Mutational analysis of a nanobody modelled against a bacterial transcriptional repressor

The target is a transcriptional repressor from bacteria. Its site takes in a helical stretch from N49 to S54, an adjoining strand from Q58 to P61, and loops around G73 to H77 and the acidic D109 to E112.

Target sequence: MSAHQTKQRKAITEAIQNAQGPLRPTEIQLIACQNVPRLGIATVYRTINMLLESGEIQAVPIAANDVRYEPTGRGHHHHFLCHSCNKVYDMHGCSGHMSKMIPDGFEMDDHEILIHGKCAACKKAKK

The binder is a 113-residue nanobody with three binding loops, CDR1 to CDR3. Both chains are numbered sequentially, not by an antibody convention.

Starting nanobody: EVQLVESGGGVVQPGGSLRLSCVASRISVSRYGMAWYRQTPGNQRDWLATIQPDGRTAYADSVKGRFTVSRDNAKNTVYLQMNSLRPEDTALYYCRDFRYGYWGQGTLVTVSS

Modelled complex:
Amino acid sequence: MSAHQTKQRKAITEAIQNAQGPLRPTEIQLIACQNVPRLGIATVYRTINMLLESGEIQAVPIAANDVRYEPTGRGHHHHFLCHSCNKVYDMHGCSGHMSKMIPDGFEMDDHEILIHGKCAACKKAKK
Amino acid sequence: EVQLVESGGGVVQPGGSLRLSCVASRISVSRYGMAWYRQTPGNQRDWLATIQPDGRTAYADSVKGRFTVSRDNAKNTVYLQMNSLRPEDTALYYCRDFRYGYWGQGTLVTVSS
């Protein structure tokens, strides 16, 4: 891997690692361009694929055609989709009471929560 | 509460084969990525192979063509088929989940003549 390719990978990885939630490829490009000017979207996709393969990041499917990317190994967390800005935010914490929502005799292995709404910034901008 | 248990390690001659298993509880092996790593004493854990939710696989160059990762969703188990084993494949082998980043306790593989 060339020194230029190493800088590209580092900038993309840092954009994902430092985000407040899983990012779209275009969001990753925008952030990484601050350190690697003229970074192409094709390079972003190639790098995402490499990071997925090595297990440094994981995909977060928001919808069938809407996939975001976050670091692996971040522990138990959930997501909030702002319908106004289309950003996804990490939600920390989880109620230990999720087991009360499943049928008697069922065993919960895992769960995923996606809350839809309006983030604080977008709510404030309308007022 | 998430638990990953590796098994299937042992002693094998060069050129031999082993199949490792990683049984998961309280996490789905098919919903998130799963991977195999190995570690020799005094070294970092080396990534070997990944299987993604959609079934795509990837391999480190050192094992490509010799190792195959697969899974059985009904048993919630990930496998590593290791063929054409070499003495340098001697290591402690771990599986890892990508949702939470948990590790198993490892299973020892020794390749010795």

All structures and binding outcomes are computer predictions, not measurements. Initially, the nanobody's CDR1 pairs with acidic target residues, CDR2 meets the helix, and CDR3 reaches both loops. Each mutant is built from and compared with the template, the best design so far. Mutations are always in the nanobody.

1. Q to R at position 52, in CDR2, is predicted to weaken binding. The glutamine hydrogen-bonds to the backbone of target L52, whereas the mutant has no reliable pose. A longer, charged side chain may fit poorly against the helix. The starting design remains the template.

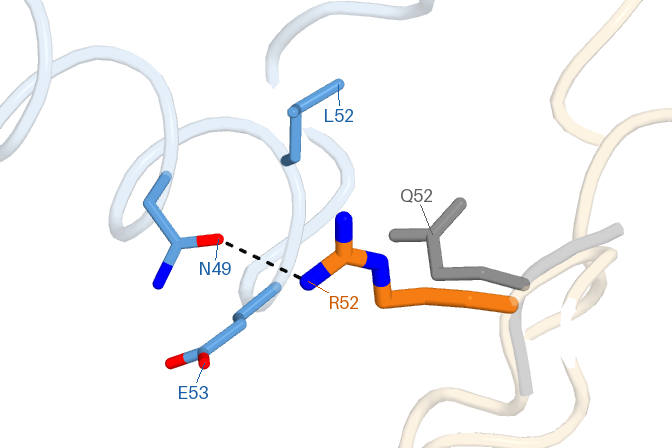
Q to R at position 52 near target N49, L52 and E53, with the old side chain gray, the new one orange and target residues blue. Each close-up shows one of several predicted models, with close polar atoms joined by dashes; the text follows the consensus of the predictions, so the two can differ.

2. With G to L at position 101, in CDR3, predicted affinity rises. Glycine only grazes target G73, while leucine packs against both T72 and G73, probably covering surface that was left bare. Nanobody F98 trades target T72 for S54, and framework W47 loses its packing on the helix. This mutant becomes the template.

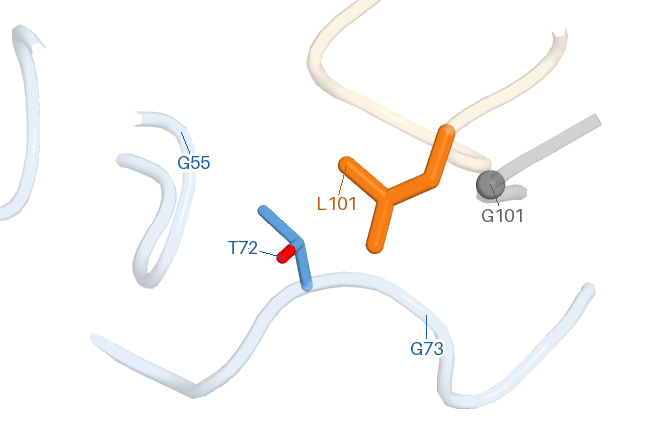
G to L at position 101, with target G55, T72 and G73.

3. A to Y at position 58, in CDR2, gives a predicted gain. Alanine packs only on target E53; tyrosine extends along the helix to N49 and L52 as well, and hydrogen-bonds to N49. The pose also shifts, adding CDR1 contacts with target Q58, D110 and E112 while costing CDR3 hydrogen bonds to H76 and H111, so the gain may not be wholly local. The mutation is carried forward.

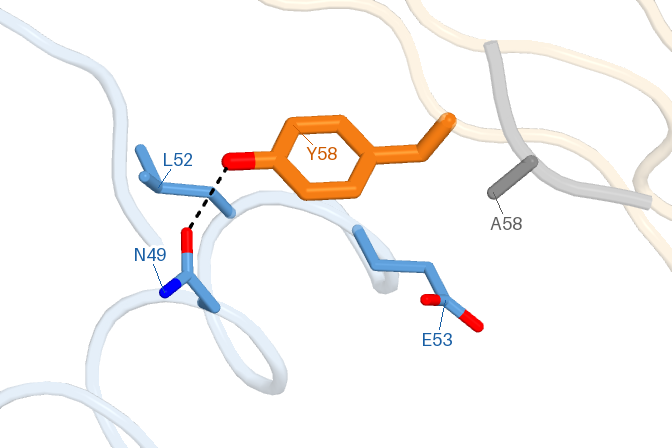
A to Y at position 58, with target N49, L52 and E53.

4. Combining P to W at position 53, Y to S at position 58 and F to H at position 98 is predicted to be beneficial. In CDR2, W53 keeps the proline's packing on target A59 and exchanges P61 for V67, a nonpolar surface suited to a large ring. S58 gives up the tyrosine's contacts with target N49 and L52 but hydrogen-bonds to E53. In CDR3, H98 stays on target G55, loses Q58, T72 and G73, and hydrogen-bonds to the L52 backbone, which a phenylalanine side chain cannot do.

Elsewhere, nanobody R56 takes over the bond to target N49 and R31 gains A59 and P61, while S28, G33 and Q52 each lose a hydrogen bond. No single mutation can be credited, and all three enter the template.

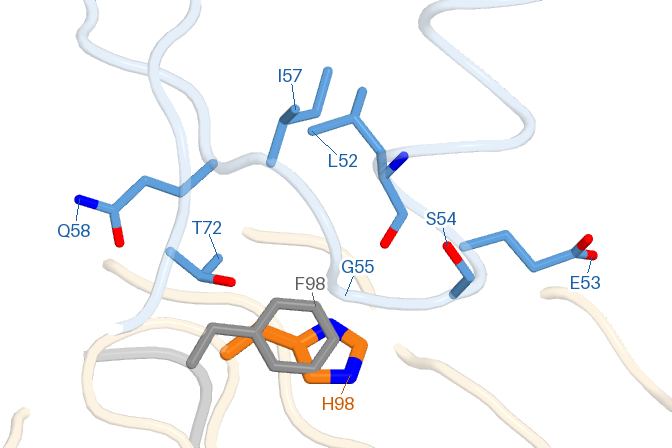
F to H at position 98, with target L52, G55, Q58 and T72 among the residues drawn.

5. R to Y at position 31, S to A at position 58 and H to L at position 98 together produce a large predicted loss. In the template, R31 of CDR1 forms a salt bridge with target E112 and bonds to the A59 backbone. Tyrosine lacks that charge, and neither alanine nor leucine offers a side-chain hydrogen bond to the helix. No dependable pose emerges, and the template is unchanged.

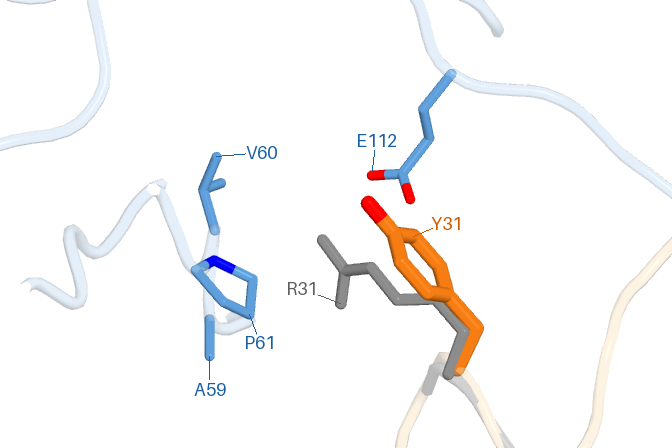
R to Y at position 31, overlaid on the template's pose, with target A59, V60, P61 and E112.

6. Predicted affinity falls sharply with Q to R at position 52, W to P at position 53 and L to G at position 101. Template Q52 now packs on target L52, and arginine was already unfavorable here. The two reversions remove the side chains covering target A59 and V67, and T72 and G73. All three may contribute, and the template is kept.

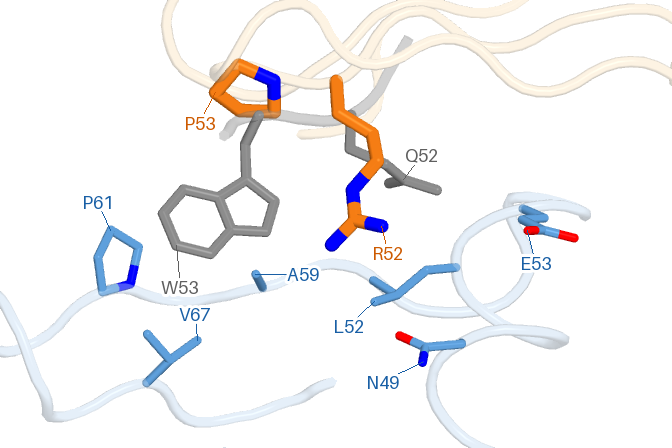
Q to R at position 52 and W to P at position 53, with target L52, A59 and V67 among their neighbors.

7. The mutant carrying R to Q at position 26, R to T at position 31 and Y to W at position 100 is far inferior by the score. Nanobody R26 only brushes target D109 and D110, so the other changes are likelier causes. Threonine cannot form the salt bridge to target E112, and tryptophan alters the ring that packs on G75 and H76 and bonds to H76. With no credible pose, this remains inference; the mutant is dropped.

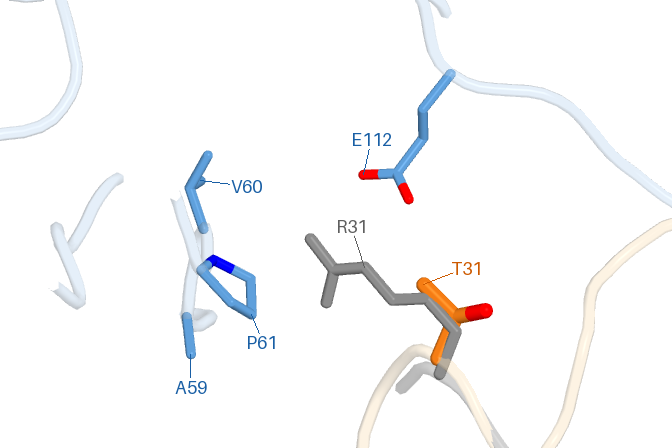
R to T at position 31, overlaid on the template's pose, with target A59, P61 and E112.

8. H to Y at position 98 is predicted to be about neutral. Tyrosine stays on target G55, adds packing on E53 and S54, and bonds to their backbones instead of that of L52. Meanwhile, nanobody S58 loses its hydrogen bond to target E53. These changes may cancel, and the template retains histidine.

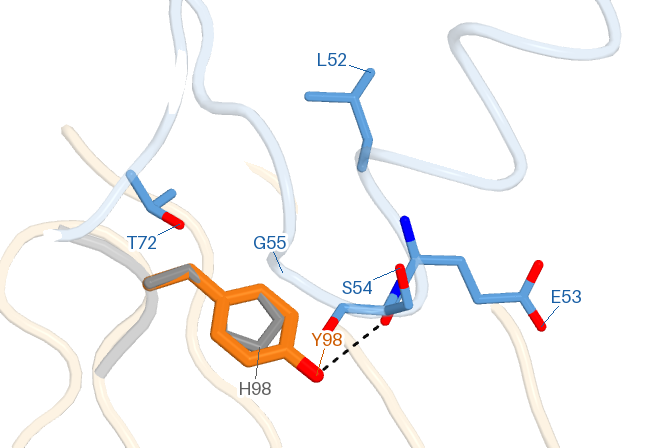
H to Y at position 98, with target L52, E53, S54 and G55.

9. Q to R at position 52, H to L at position 98 and L to G at position 101 are jointly predicted to weaken binding greatly. Leucine cannot replace the histidine's bond to target L52, and glycine cannot cover T72 and G73. Because the unfavorable R52 is also present, the cost of L98 is unknown. The template stands.

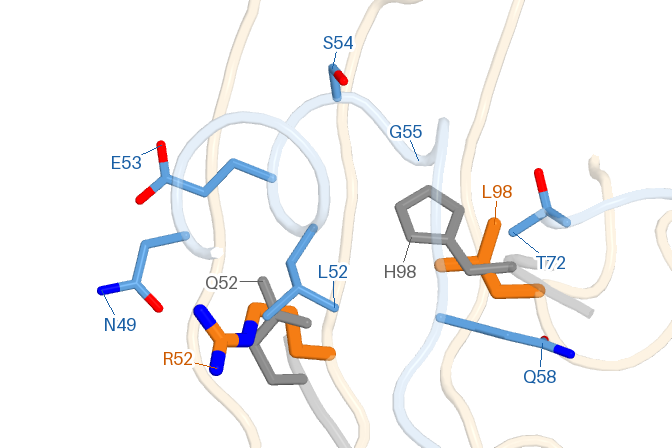
H to L at position 98 and Q to R at position 52, with target L52, E53 and G55 among those shown.

10. A large predicted loss follows R to Q at position 56, S to H at position 58 and L to F at position 101. The original residues engage target N49, E53, and T72 and G73, respectively. Glutamine has less reach, and both rings are bulkier than what they replace, but the model yields no trustworthy pose to separate these explanations. None is retained.

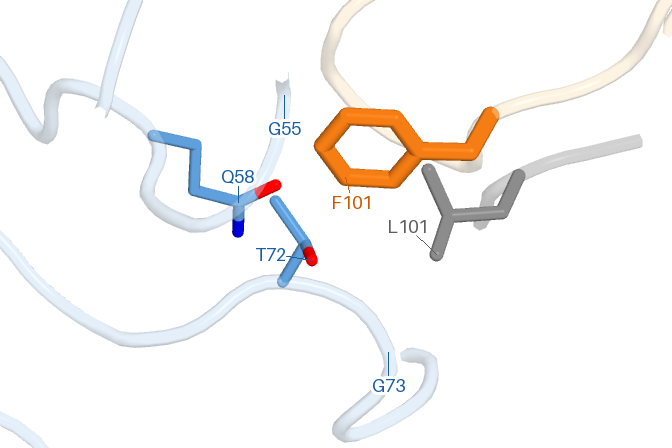
L to F at position 101, with target G55, Q58, T72 and G73.

11. S to L at position 58 is predicted to be strongly deleterious. Leucine puts a branched hydrocarbon where a hydroxyl bonded to target E53, and the pose becomes uncertain. Size or polarity alone is an incomplete explanation, since earlier templates accommodated both tyrosine and alanine; the preference probably depends on the surrounding residues. Serine stays.

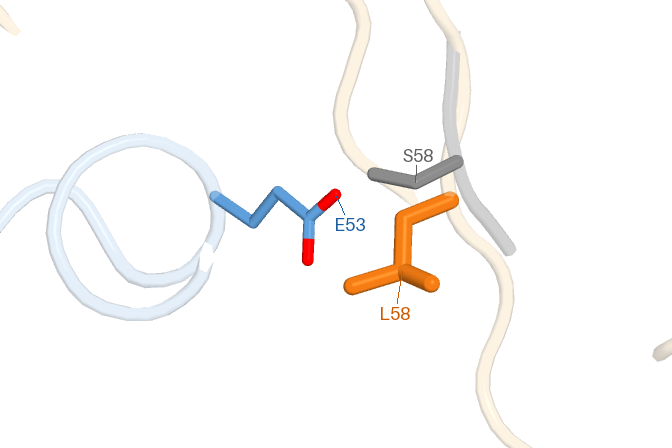
S to L at position 58, with target E53.

12. With R to K at position 56, H to F at position 98 and Y to M at position 100, predicted affinity drops steeply. The template's hydrogen bonds to target N49, L52 and H76 are all put at risk, although lysine keeps the charge. Phenylalanine served at position 98 in earlier templates, and its share of the loss is unresolved. The mutant is set aside.

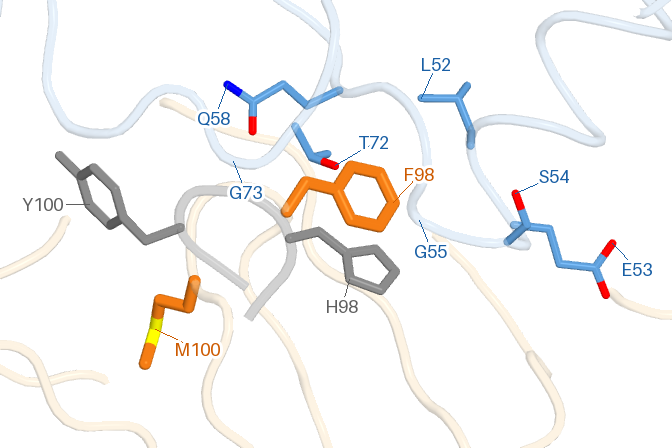
H to F at position 98 and Y to M at position 100, with target L52, G55, T72 and G73 among those drawn.

13. R to Q at position 99, in CDR3, causes a large predicted loss. The arginine forms a salt bridge with target D110, and its backbone bonds to that of G73. Glutamine could keep the backbone bond but is shorter and uncharged, which points to the salt bridge as the important contact. Arginine is kept.

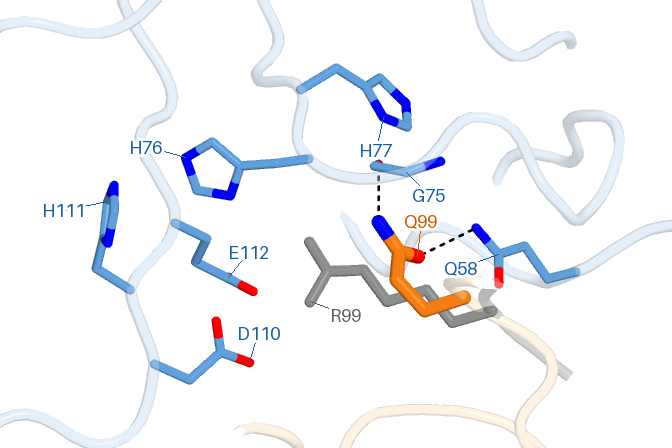
R to Q at position 99, with target H76, H77, D110 and E112 among its neighbors.

14. Y to S at position 32, T to N at position 50 and R to H at position 99 give a mutant far inferior by the score. Serine probably cannot reach target E112 as tyrosine does, asparagine may disturb the bond to the E53 backbone, and mostly neutral histidine is a poor partner for D110. Changing R99 might suffice to explain the result. The template does not change.

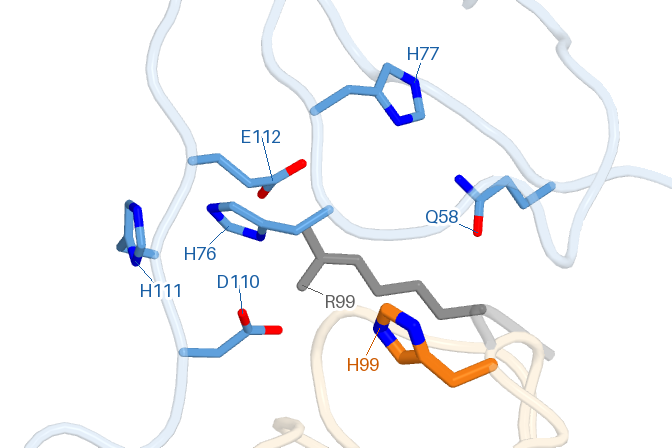
R to H at position 99, overlaid on the template's pose, near target H76, D110 and E112.

15. R to Y at position 99 is predicted to weaken binding severely. Tyrosine supplies bulk and a hydrogen-bond donor, but no charge to pair with target D110, and no convincing pose results. The mutation is not adopted.

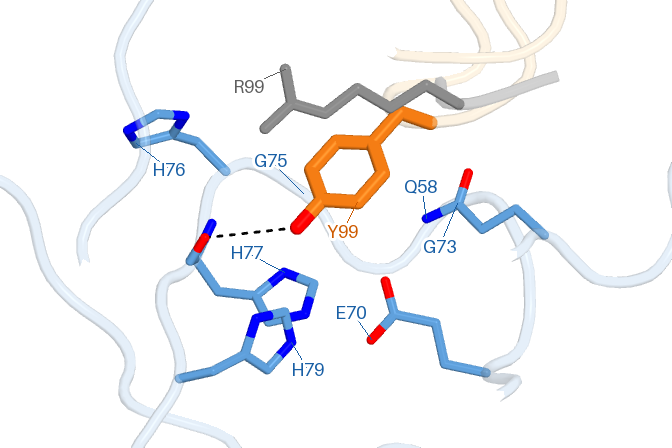
R to Y at position 99, near target E70, G73, H76 and H77.

16. For R to S at position 99, predicted affinity falls markedly. Serine has neither the reach nor the charge for the salt bridge to target D110. Small, medium and aromatic replacements thus fare alike, suggesting that the arginine side chain itself matters. It remains in the template.

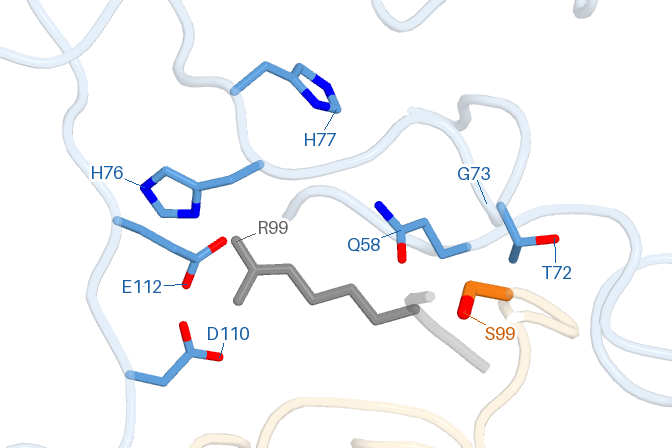
R to S at position 99, overlaid on the template's pose, near target G73, H76 and D110.

17. S to I at position 28, Y to F at position 32 and S to D at position 58 are together predicted to be strongly deleterious. Nanobody S28 makes only marginal contact with target D110. Phenylalanine lacks the hydroxyl that bonds to target E112, and aspartate would place a negative charge beside E53. Either could explain the loss of a reliable pose, and the mutant is discarded.

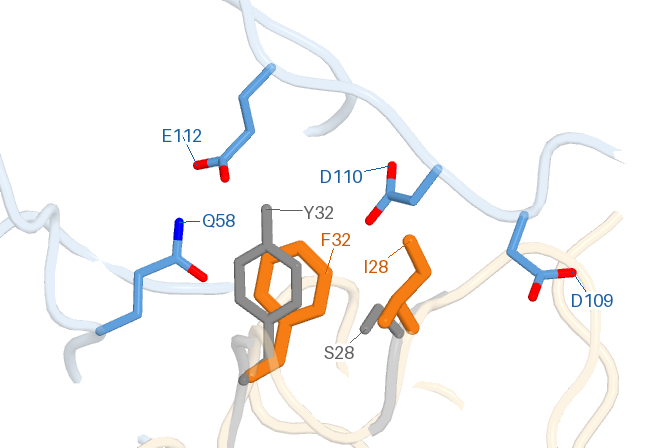
Y to F at position 32 and S to I at position 28, overlaid on the template's pose, with target Q58, D109, D110 and E112.

The best design is mutant 4, which differs from the start by W53, S58, H98 and L101. Its predicted binding is far stronger than that of the starting nanobody, and its modelled interface is moderately confident.

Final nanobody: EVQLVESGGGVVQPGGSLRLSCVASRISVSRYGMAWYRQTPGNQRDWLATIQWDGRTSYADSVKGRFTVSRDNAKNTVYLQMNSLRPEDTALYYCRDHRYLYWGQGTLVTVSS

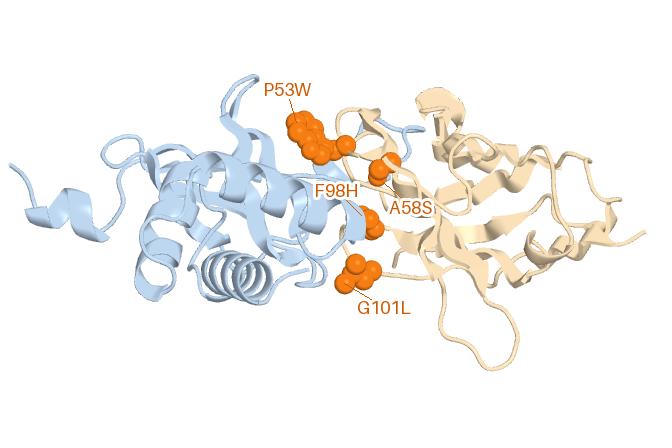
The final complex, with the target pale blue, the nanobody pale orange and side chains that differ from the start as orange spheres.

The predictions favor a binder that meets the target's acidic loop with positive charge. The clearest case is R99 against target D110. R31 and Y32 engage target E112, though they were changed only in combinations. Along the target helix, the favored design places hydrogen-bonding side chains: R56 at N49, S58 at E53, T50 at the E53 backbone, and H98 at the L52 backbone, with tyrosine about as good at position 98. Packing comes from L101 on target T72 and G73, which is supported by a single mutation, and from W53 on A59 and V67 and Y100 on G75 and H76, which were not tested alone. The predictions argue against uncharged replacements for R99, arginine at position 52, glycine at position 101 and, in this template, leucine at position 58.